A nanobody against the GIY-YIG domain of UvrC

The surface this nanobody covers runs from a largely hydrophobic helical patch to the edge of a neighbouring beta strand. It belongs to the GIY-YIG domain of UvrABC system protein C from Shewanella baltica.

Target sequence: SSAGVYRMYDVKNDVIYVGKAKDLKKRLTSYFRKNLANVKTQALVSHIHHIDVTLTHSETDALLLENDYIKQYMPKYNV

Starting nanobody: QVQLVETGGGLVQPGGSLRLSCTASGFIFSAAAMNWVRQAPGKGLEWLSRINSDGSSIKYADSVKGRFTISRDNAKNTLYLQMNSLQPDDTAVYFCARSVYIRRWGEDIIISWGQGTQVTVSS

Structure prediction before any mutation:
């Protein structure tokens, strides 16, 4: 129910995907429903071991943090 | 590609038993928490049970506690649900589900679903 960033990790504890949302709980709950048509998303889901969330004060802060994490981690499944 | 394939559903009389199986592929099964969830006709999803990766932590919904038993065989990549004392209101599609833990929230979210197997309890 809050804005923020999520990091998806594999079994080696490497960050493999970073995303942001206005409402983290709604985003993550809905993200994994139903058929995943996108082959890249299917591969991502097969490698997820755990997910961390980081709350931010605003959507703007979430966008900035997401960009910082993408630069920091160079996650395999981010474009 | 993650696949979760449920088997063992069918028609059973009230008071009867069924054992459901879920064969997993496409992820490291022995590192994952697994769940059973059901959906009765025209109803929402009802979480039933969770077992952690090595089987050391097991939880049940009150509606099935004492009647259903979750277990796993990590060597066979298979999750099980033994269902005893079945009643008509246990009629539902039963889904095998993989979950991951969210440390900040202290709870799991489901990240992979099976297609489900039908269980019908009727005379």
């Amino acid at each position: 129910s809050s804005a923020g960033v999520y990091r998806m990790y594999d079994v080696k504890n490497d960050v493999i995907y970073v995303g942001k949302a206005k409402d983290l709980k709604k985003r993550l709950t809905s993200y994994f429903r139903k058929n995943l048509a996108n082959v890249k998303t299917q591969a991502l889901v097969s490698h997820i071991h755990h997910i961390d969330v980081t709350l931010t004060h605003s959507e703007t802060d979430a966008l900035l943090l997401e960009n910082d994490y993408i630069k920091q981690y160079m996650p395999k499944y981010n474009v | 590609q993650v696949q979760l394939v449920e088997t063992g559903g069918g028609l059973v009389q009230p008071g009867g038993s069924l054992r459901l199986s879920c064969t997993a592929s496409g992820f490291i099964f022995s590192a994952a928490a697994m769940n059973w969830v059901r959906q009765a006709p025209g109803k929402g999803l009802e979480w039933l049970s969770r077992i952690n990766s090595d089987g050391s932590s097991i939880k049940y919904a009150d509606s099935v506690k004492g009647r259903f038993t979750i277990s796993r065989d990590n060597a066979k990549n298979t999750l099980y649900l033994q269902m005893n004392s079945l009643q008509p209101d246990d009629t539902a599609v039963y889904f095998c589900a993989r979950s991951v833990y969210i440390r900040r929230w202290g709870e799991d979210i489901i990240i992979s679903w099976g297609q489900g197997t039908q269980v019908t309890v009727s005379s």

Numbering is sequential along each chain, with no antibody scheme. The nanobody's CDR3 loop lies across the target's helical residues Leu24, Lys25, Leu28 and Phe32 and the strand around Ile51, while CDR1 reaches target Val11. Every structure and effect on binding described here comes from computation, not experiment. Each mutant is made from and compared with the reference, the best design so far.

Q: Binder Arg103, in CDR3, forms a salt bridge with target Asp52. What happens with isoleucine in place of Arg103?

A: The modelled interaction gets stronger, and this mutant becomes the reference. Ile103 rests against target His50 and Asp52, and both it and binder Tyr101 form backbone hydrogen bonds with target Ile51. Binder Val100 trades target His50 for Ile48. Beta-branched residues favor an extended backbone, so better strand pairing may outweigh the lost salt bridge.

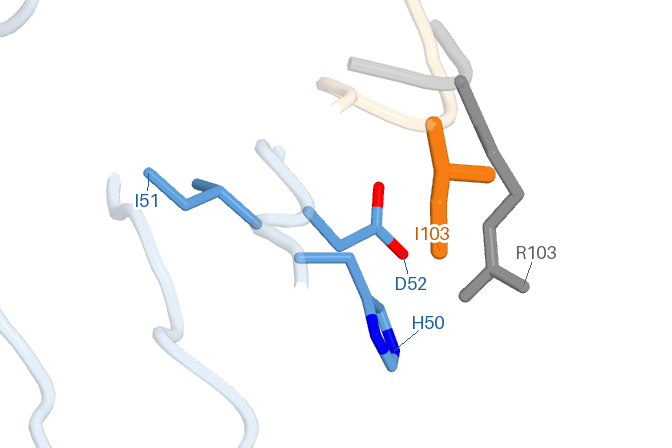
Isoleucine (orange) in place of Arg103 (gray), with target His50, Ile51 and Asp52 (blue). In every panel, a dashed line is a polar contact in that particular model; the description keeps to bonds found in a majority of the models.

Q: In CDR3, Trp105 covers target Leu24, Lys25, Leu28 and Val53, and Glu107 forms a salt bridge with Lys25. What follows from tyrosine in place of Trp105 and lysine in place of Glu107?

A: This mutant is expected to be a weaker binder. Tyr105 only grazes the hydrophobic patch, and Lys107 finds no steady partner. The smaller ring and the reversed charge could both contribute.

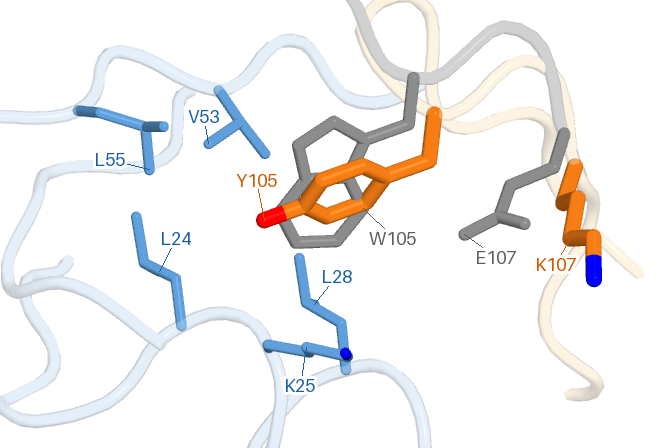
Tyrosine in place of Trp105 and lysine in place of Glu107, with target Leu24, Lys25, Leu28 and Val53.

Q: Ile111, late in CDR3, leans on target Phe32. How does phenylalanine in place of Ile111 fare?

A: The modelled interaction gets much weaker. The binder cannot be placed reliably, so there are no new contacts to interpret. A rigid ring may be too bulky here.

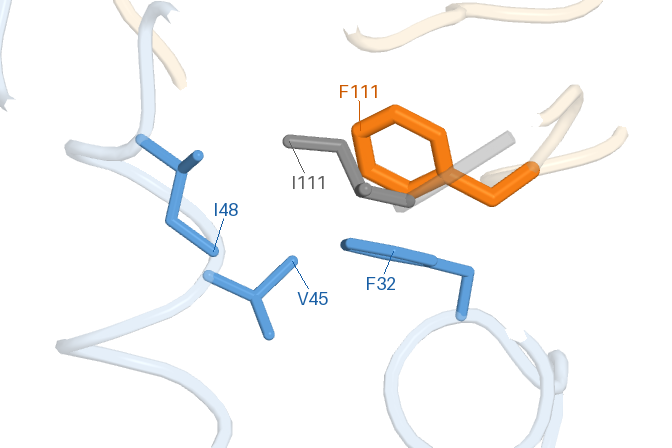
Phenylalanine in place of Ile111, with target Phe32, Val45 and Ile48.

Q: Binder Arg104 lies against Val53 on the target strand. What is the effect of lysine in place of Arg104?

A: A weaker binder is expected. Lysine keeps the charge and the Val53 contact, while binder Val100 loses touch with target Ile48. The local contacts do not explain the decline.

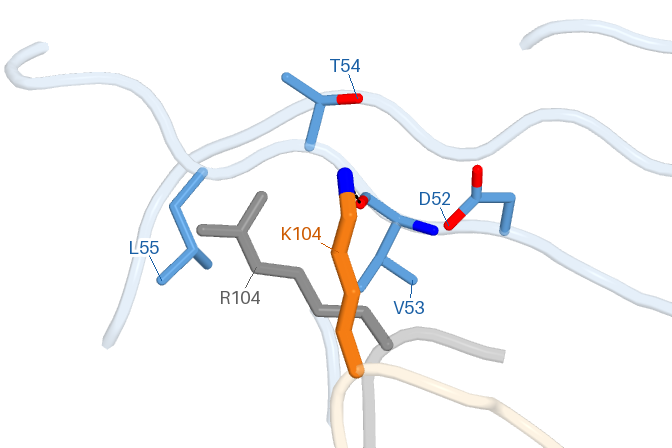
Lysine in place of Arg104, with target Asp52, Val53, Thr54 and Leu55.

Q: Ile102 of CDR3 also touches target Val53. What does valine in place of Ile102 do?

A: It makes the modelled interaction stronger, and the replacement is carried forward. Val102 still touches Val53, so the contacts offer no clear reason. Perhaps the smaller side chain, still beta-branched, fits more easily beside the strand.

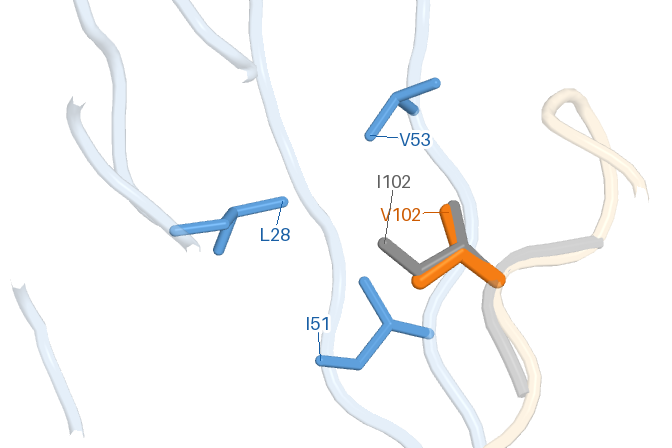
Valine in place of Ile102, with target Leu28, Ile51 and Val53.

Q: Binder Arg104 now touches target Val53 and pairs with Asp52, but sits near the target's positively charged Arg7. Binder Ile109 meets target Phe32. What about glycine in place of Arg104 with leucine in place of Ile109?

A: The mutant is expected to be a stronger binder, and both replacements enter the reference. Gly104 only brushes the strand, Leu109 reaches target Leu28 as well as Phe32, and binder Val102 gains target Ile51. Fuller hydrophobic packing and relief of charge repulsion are both plausible, but their shares cannot be separated.

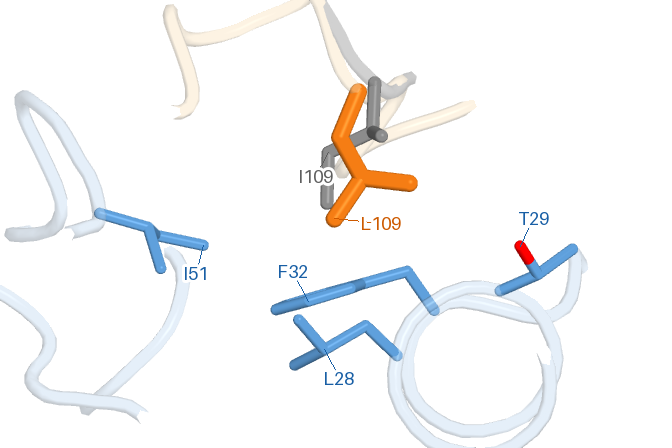
Leucine in place of Ile109, with target Leu28, Thr29, Phe32 and Ile51.

Q: Binder Gly104 makes only glancing contact with target Asp52 and Val53. What comes of tryptophan in place of Gly104?

A: The modelled interaction becomes far weaker. Trp104 settles against Val53, while binder Val102 loses its contact with that residue. The large ring, or the loss of glycine's backbone freedom, may distort the loop.

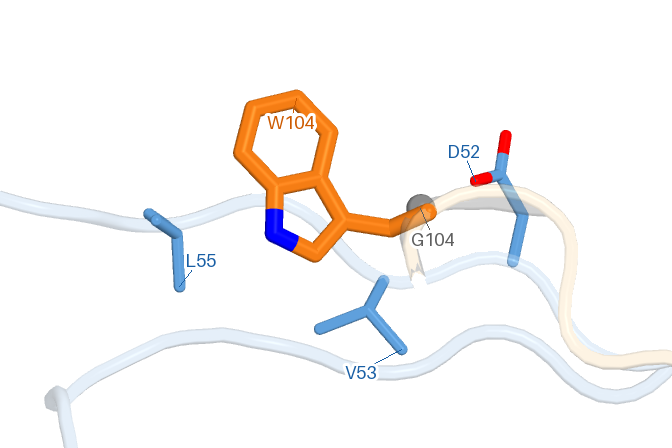
Tryptophan in place of Gly104, with target Asp52, Val53 and Leu55.

Q: In CDR1, Phe27 skims target Ser46 and Ile28 rests on target Val11. How does the design respond to asparagine in place of Phe27 and phenylalanine in place of Ile28?

A: It is expected to be a weaker binder. Asn27 has no lasting contact, and Phe28 leaves Val11 and merely brushes Ser46. Binder Ile111 gains target Val45, but binder Arg98 loses its hydrogen bond to the Ser46 backbone. Either replacement might shift how this edge of the binder sits.

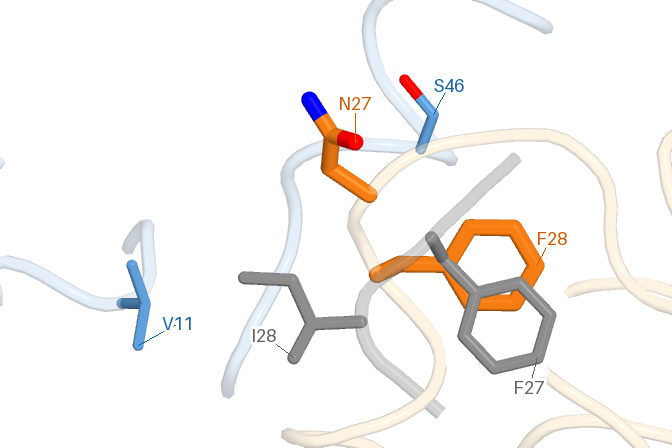
Asparagine in place of Phe27 and phenylalanine in place of Ile28, with target Val11 and Ser46.

Q: Gly26 of CDR1 lightly touches target Ser46. What happens with serine in place of Gly26?

A: The modelled interaction is essentially unchanged, and the reference keeps glycine. Serine makes the same faint contact, probably too peripheral for a small side chain to matter.

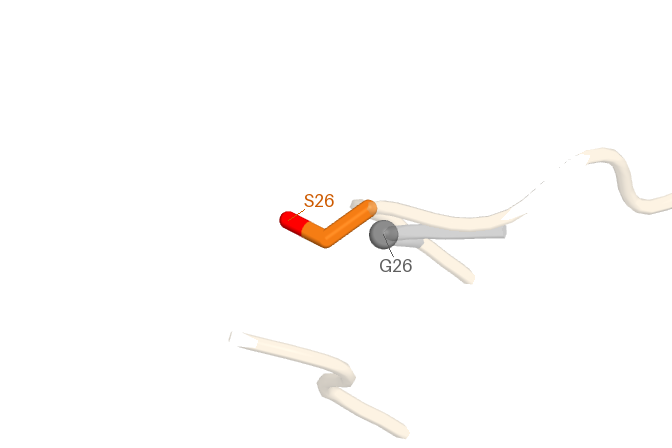
Serine in place of Gly26, with no target residue near enough to be drawn.

Q: Binder Ile111 now sits against target Phe32 and Ile48. What is the effect of tyrosine in place of Ile111?

A: A much weaker binder is expected. Tyr111 keeps Phe32 but loses Ile48. Binder Phe27 and Ile28 move onto target Ser46, binder Val2 and Arg98 lose it, and Ile28 leaves target Val11. This suggests that the binder must shift to accommodate the ring.

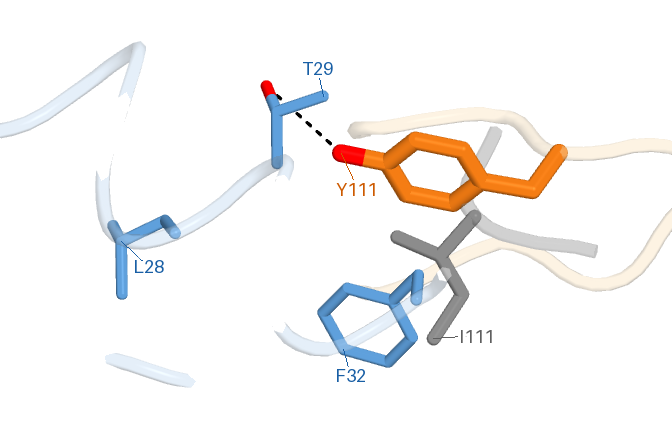
Tyrosine in place of Ile111, with the old binder laid onto the new pose beside target Leu28, Thr29 and Phe32.

Q: At the same site, against target Phe32 and Ile48, how does leucine in place of Ile111 fare?

A: The modelled interaction gets weaker, though by less than with the aromatic residues. Leu111 keeps both partners, but binder Arg98 loses its bond to the target's Ser46 backbone. Since leucine and isoleucine are the same size, branching seems to matter as well as bulk.

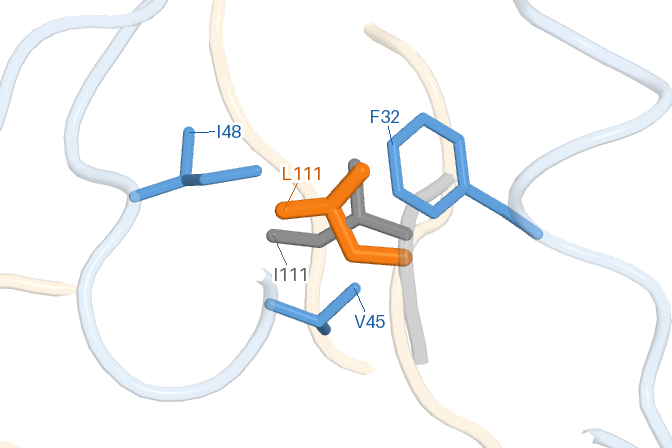
Leucine in place of Ile111, with target Phe32, Val45 and Ile48.

Q: Binder Trp105 spans target Leu24, Lys25, Leu28 and Val53. What does glycine in place of Trp105 do?

A: It leaves the modelled interaction far weaker. Gly105 scarcely reaches Val53, and binder Glu107 loses its salt bridge with Lys25. A new backbone hydrogen bond from binder Ile103 to Val53 does not compensate. The broad indole probably both buries the hydrophobic patch and steadies the loop.

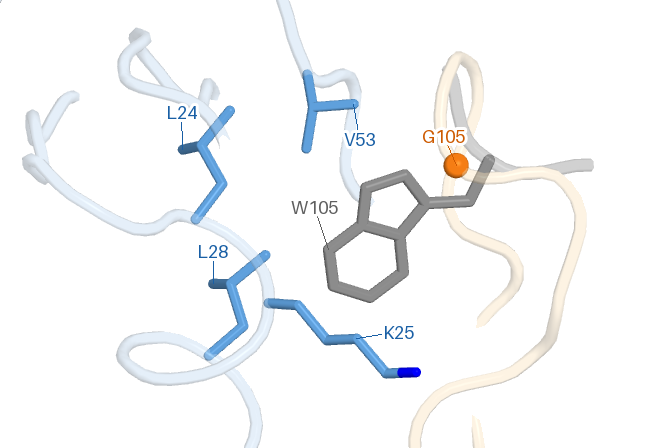
Glycine in place of Trp105, with target Leu24, Lys25, Leu28 and Val53.

Q: In CDR3, Val100 contacts target Ile48, His49 and Ile51, while Ile103 lies over His50 and Asp52 and bonds to the Ile51 backbone. What follows from serine in place of Val100 and leucine in place of Ile103?

A: This mutant is expected to be a far weaker binder. Ser100 hydrogen bonds to the His49 backbone but gives up valine's packing. Leu103 keeps the backbone bond and Asp52 but loses His50. Both replacements remove beta branching and nonpolar contact, so either could be responsible.

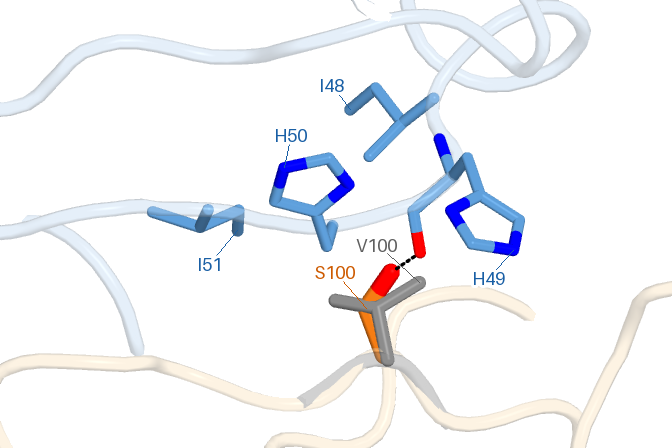
Serine in place of Val100, with target Ile48, His49, His50 and Ile51.

Q: Binder Gly26 skims target Ser46, and binder Glu107 pairs with target Lys25. What about leucine in place of Gly26 with tryptophan in place of Glu107?

A: The modelled interaction gets weaker. Leu26 still only skims Ser46 and Trp107 has no stable contact, although binder Ile103 adds a backbone bond to target Val53. The lost salt bridge is a likely cause, but it is not tested alone.

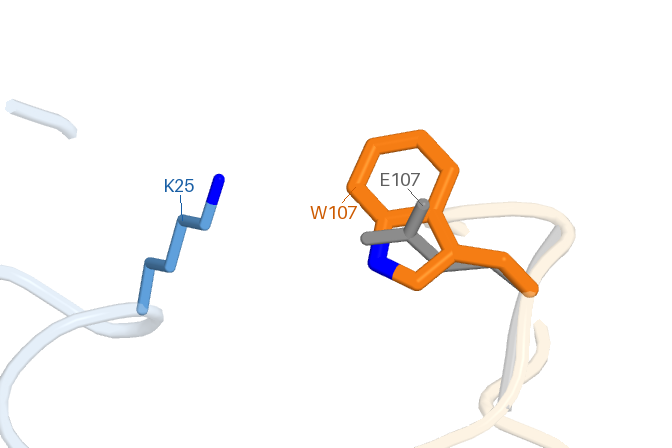
Tryptophan in place of Glu107, with target Lys25.

Q: Ile28 of CDR1 touches Val11 in a target loop. What comes of valine in place of Ile28?

A: Predicted binding stays about level, and the reference stands. Val28 loses steady contact, while binder Phe27 settles against target Ser46. Either the Val11 contact is worth little or the new one offsets its loss.

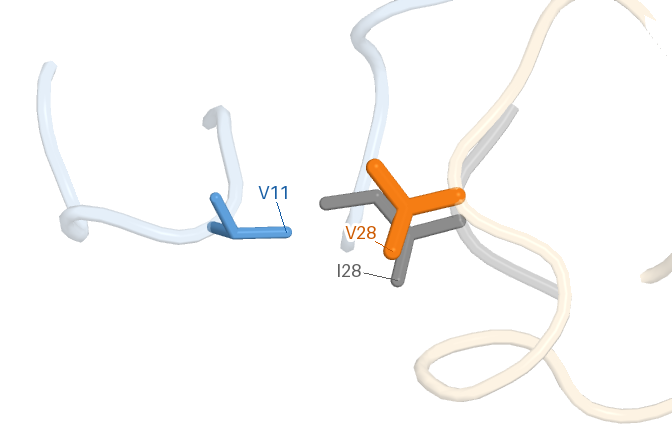
Valine in place of Ile28, with target Val11.

Q: Arg98, at the base of CDR3, hydrogen bonds to the backbone of target Val45, Ser46 and Ile48. Binder Val100 meets target Ile48, His49 and Ile51. What happens with asparagine in place of Arg98 and leucine in place of Val100?

A: The modelled interaction gets much weaker, and no trustworthy arrangement of the complex emerges. Asparagine may be too short to reach the backbone, or leucine may crowd the strand, but both ideas are conjecture.

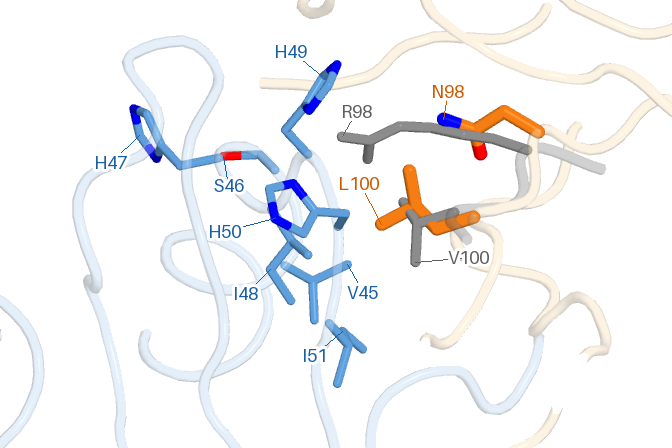
Asparagine in place of Arg98 and leucine in place of Val100, with target Val45 through Ile51.

Q: Binder Leu109 contacts target Leu28 and Phe32, and binder Ile111 contacts Phe32 and Ile48. How do tyrosine in place of Leu109 and phenylalanine in place of Ile111 fare together?

A: A far weaker binder is expected. Tyr109 lies against target Lys25 instead, Phe111 keeps only Phe32, and the contacts around target Ser46 rearrange as they do with Tyr111. Phe111 alone is very costly in an earlier reference, so Tyr109's share is uncertain.

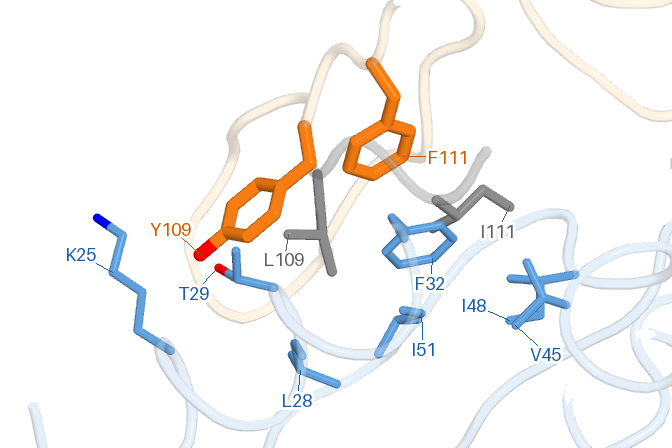
Tyrosine in place of Leu109 and phenylalanine in place of Ile111, with target Lys25, Leu28, Phe32 and Ile48.

Q: Ala31 of CDR1 grazes target His49, and binder Val102 touches target Ile51 and Val53. What is the effect of asparagine in place of Ala31 with isoleucine in place of Val102?

A: The modelled interaction gets weaker. Asn31 takes over target Val11 from binder Ile28, binder Phe27 meets target Ser46, and Ile102 keeps only Val53. This agrees with the earlier preference for valine, though Asn31 may contribute.

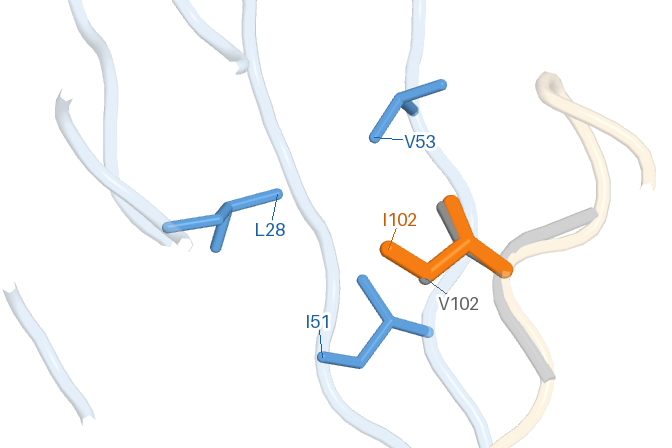
Isoleucine in place of Val102, with target Leu28, Ile51 and Val53.

The best design has valine in place of Ile102, isoleucine in place of Arg103, glycine in place of Arg104 and leucine in place of Ile109. It is expected to be a far stronger binder than the starting nanobody, and its interface is predicted with confidence.

Final nanobody: QVQLVETGGGLVQPGGSLRLSCTASGFIFSAAAMNWVRQAPGKGLEWLSRINSDGSSIKYADSVKGRFTISRDNAKNTLYLQMNSLQPDDTAVYFCARSVYVIGWGEDLIISWGQGTQVTVSS

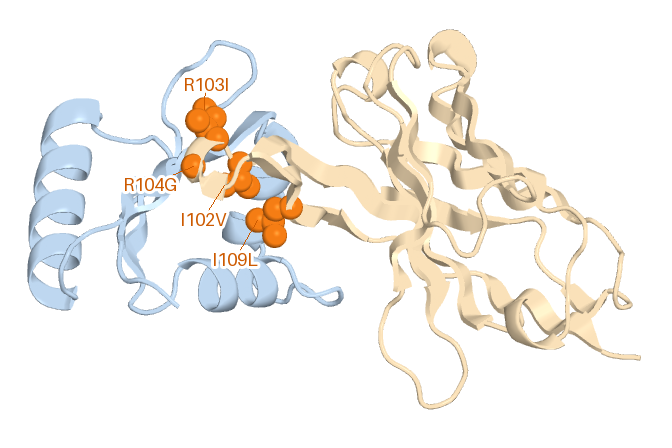
The final complex, with the target pale blue, the binder pale orange and the side chains that differ from the start as orange spheres.

The predictions favor a CDR3 that pairs with the target's strand while covering its hydrophobic helical face. Along the strand, that means beta-branched, nonpolar side chains at binder positions 100, 102 and 103, with Tyr101 and Ile103 bonding to the backbone of target Ile51. Over the helical face, it means the large ring of Trp105 and aliphatic residues at 109 and 111, with isoleucine preferred even to leucine at 111. Gly104 and Leu109 are favored as a pair.

Binder Arg98, which bonds to the target backbone, and Glu107, which pairs with target Lys25, appear worth keeping, although they and Val100 are only replaced alongside other residues. The predictions argue against aromatic rings at 111, tryptophan or lysine at 104 and removal of the side chain at 105, and none of the mutants that alter CDR1 brings a predicted gain.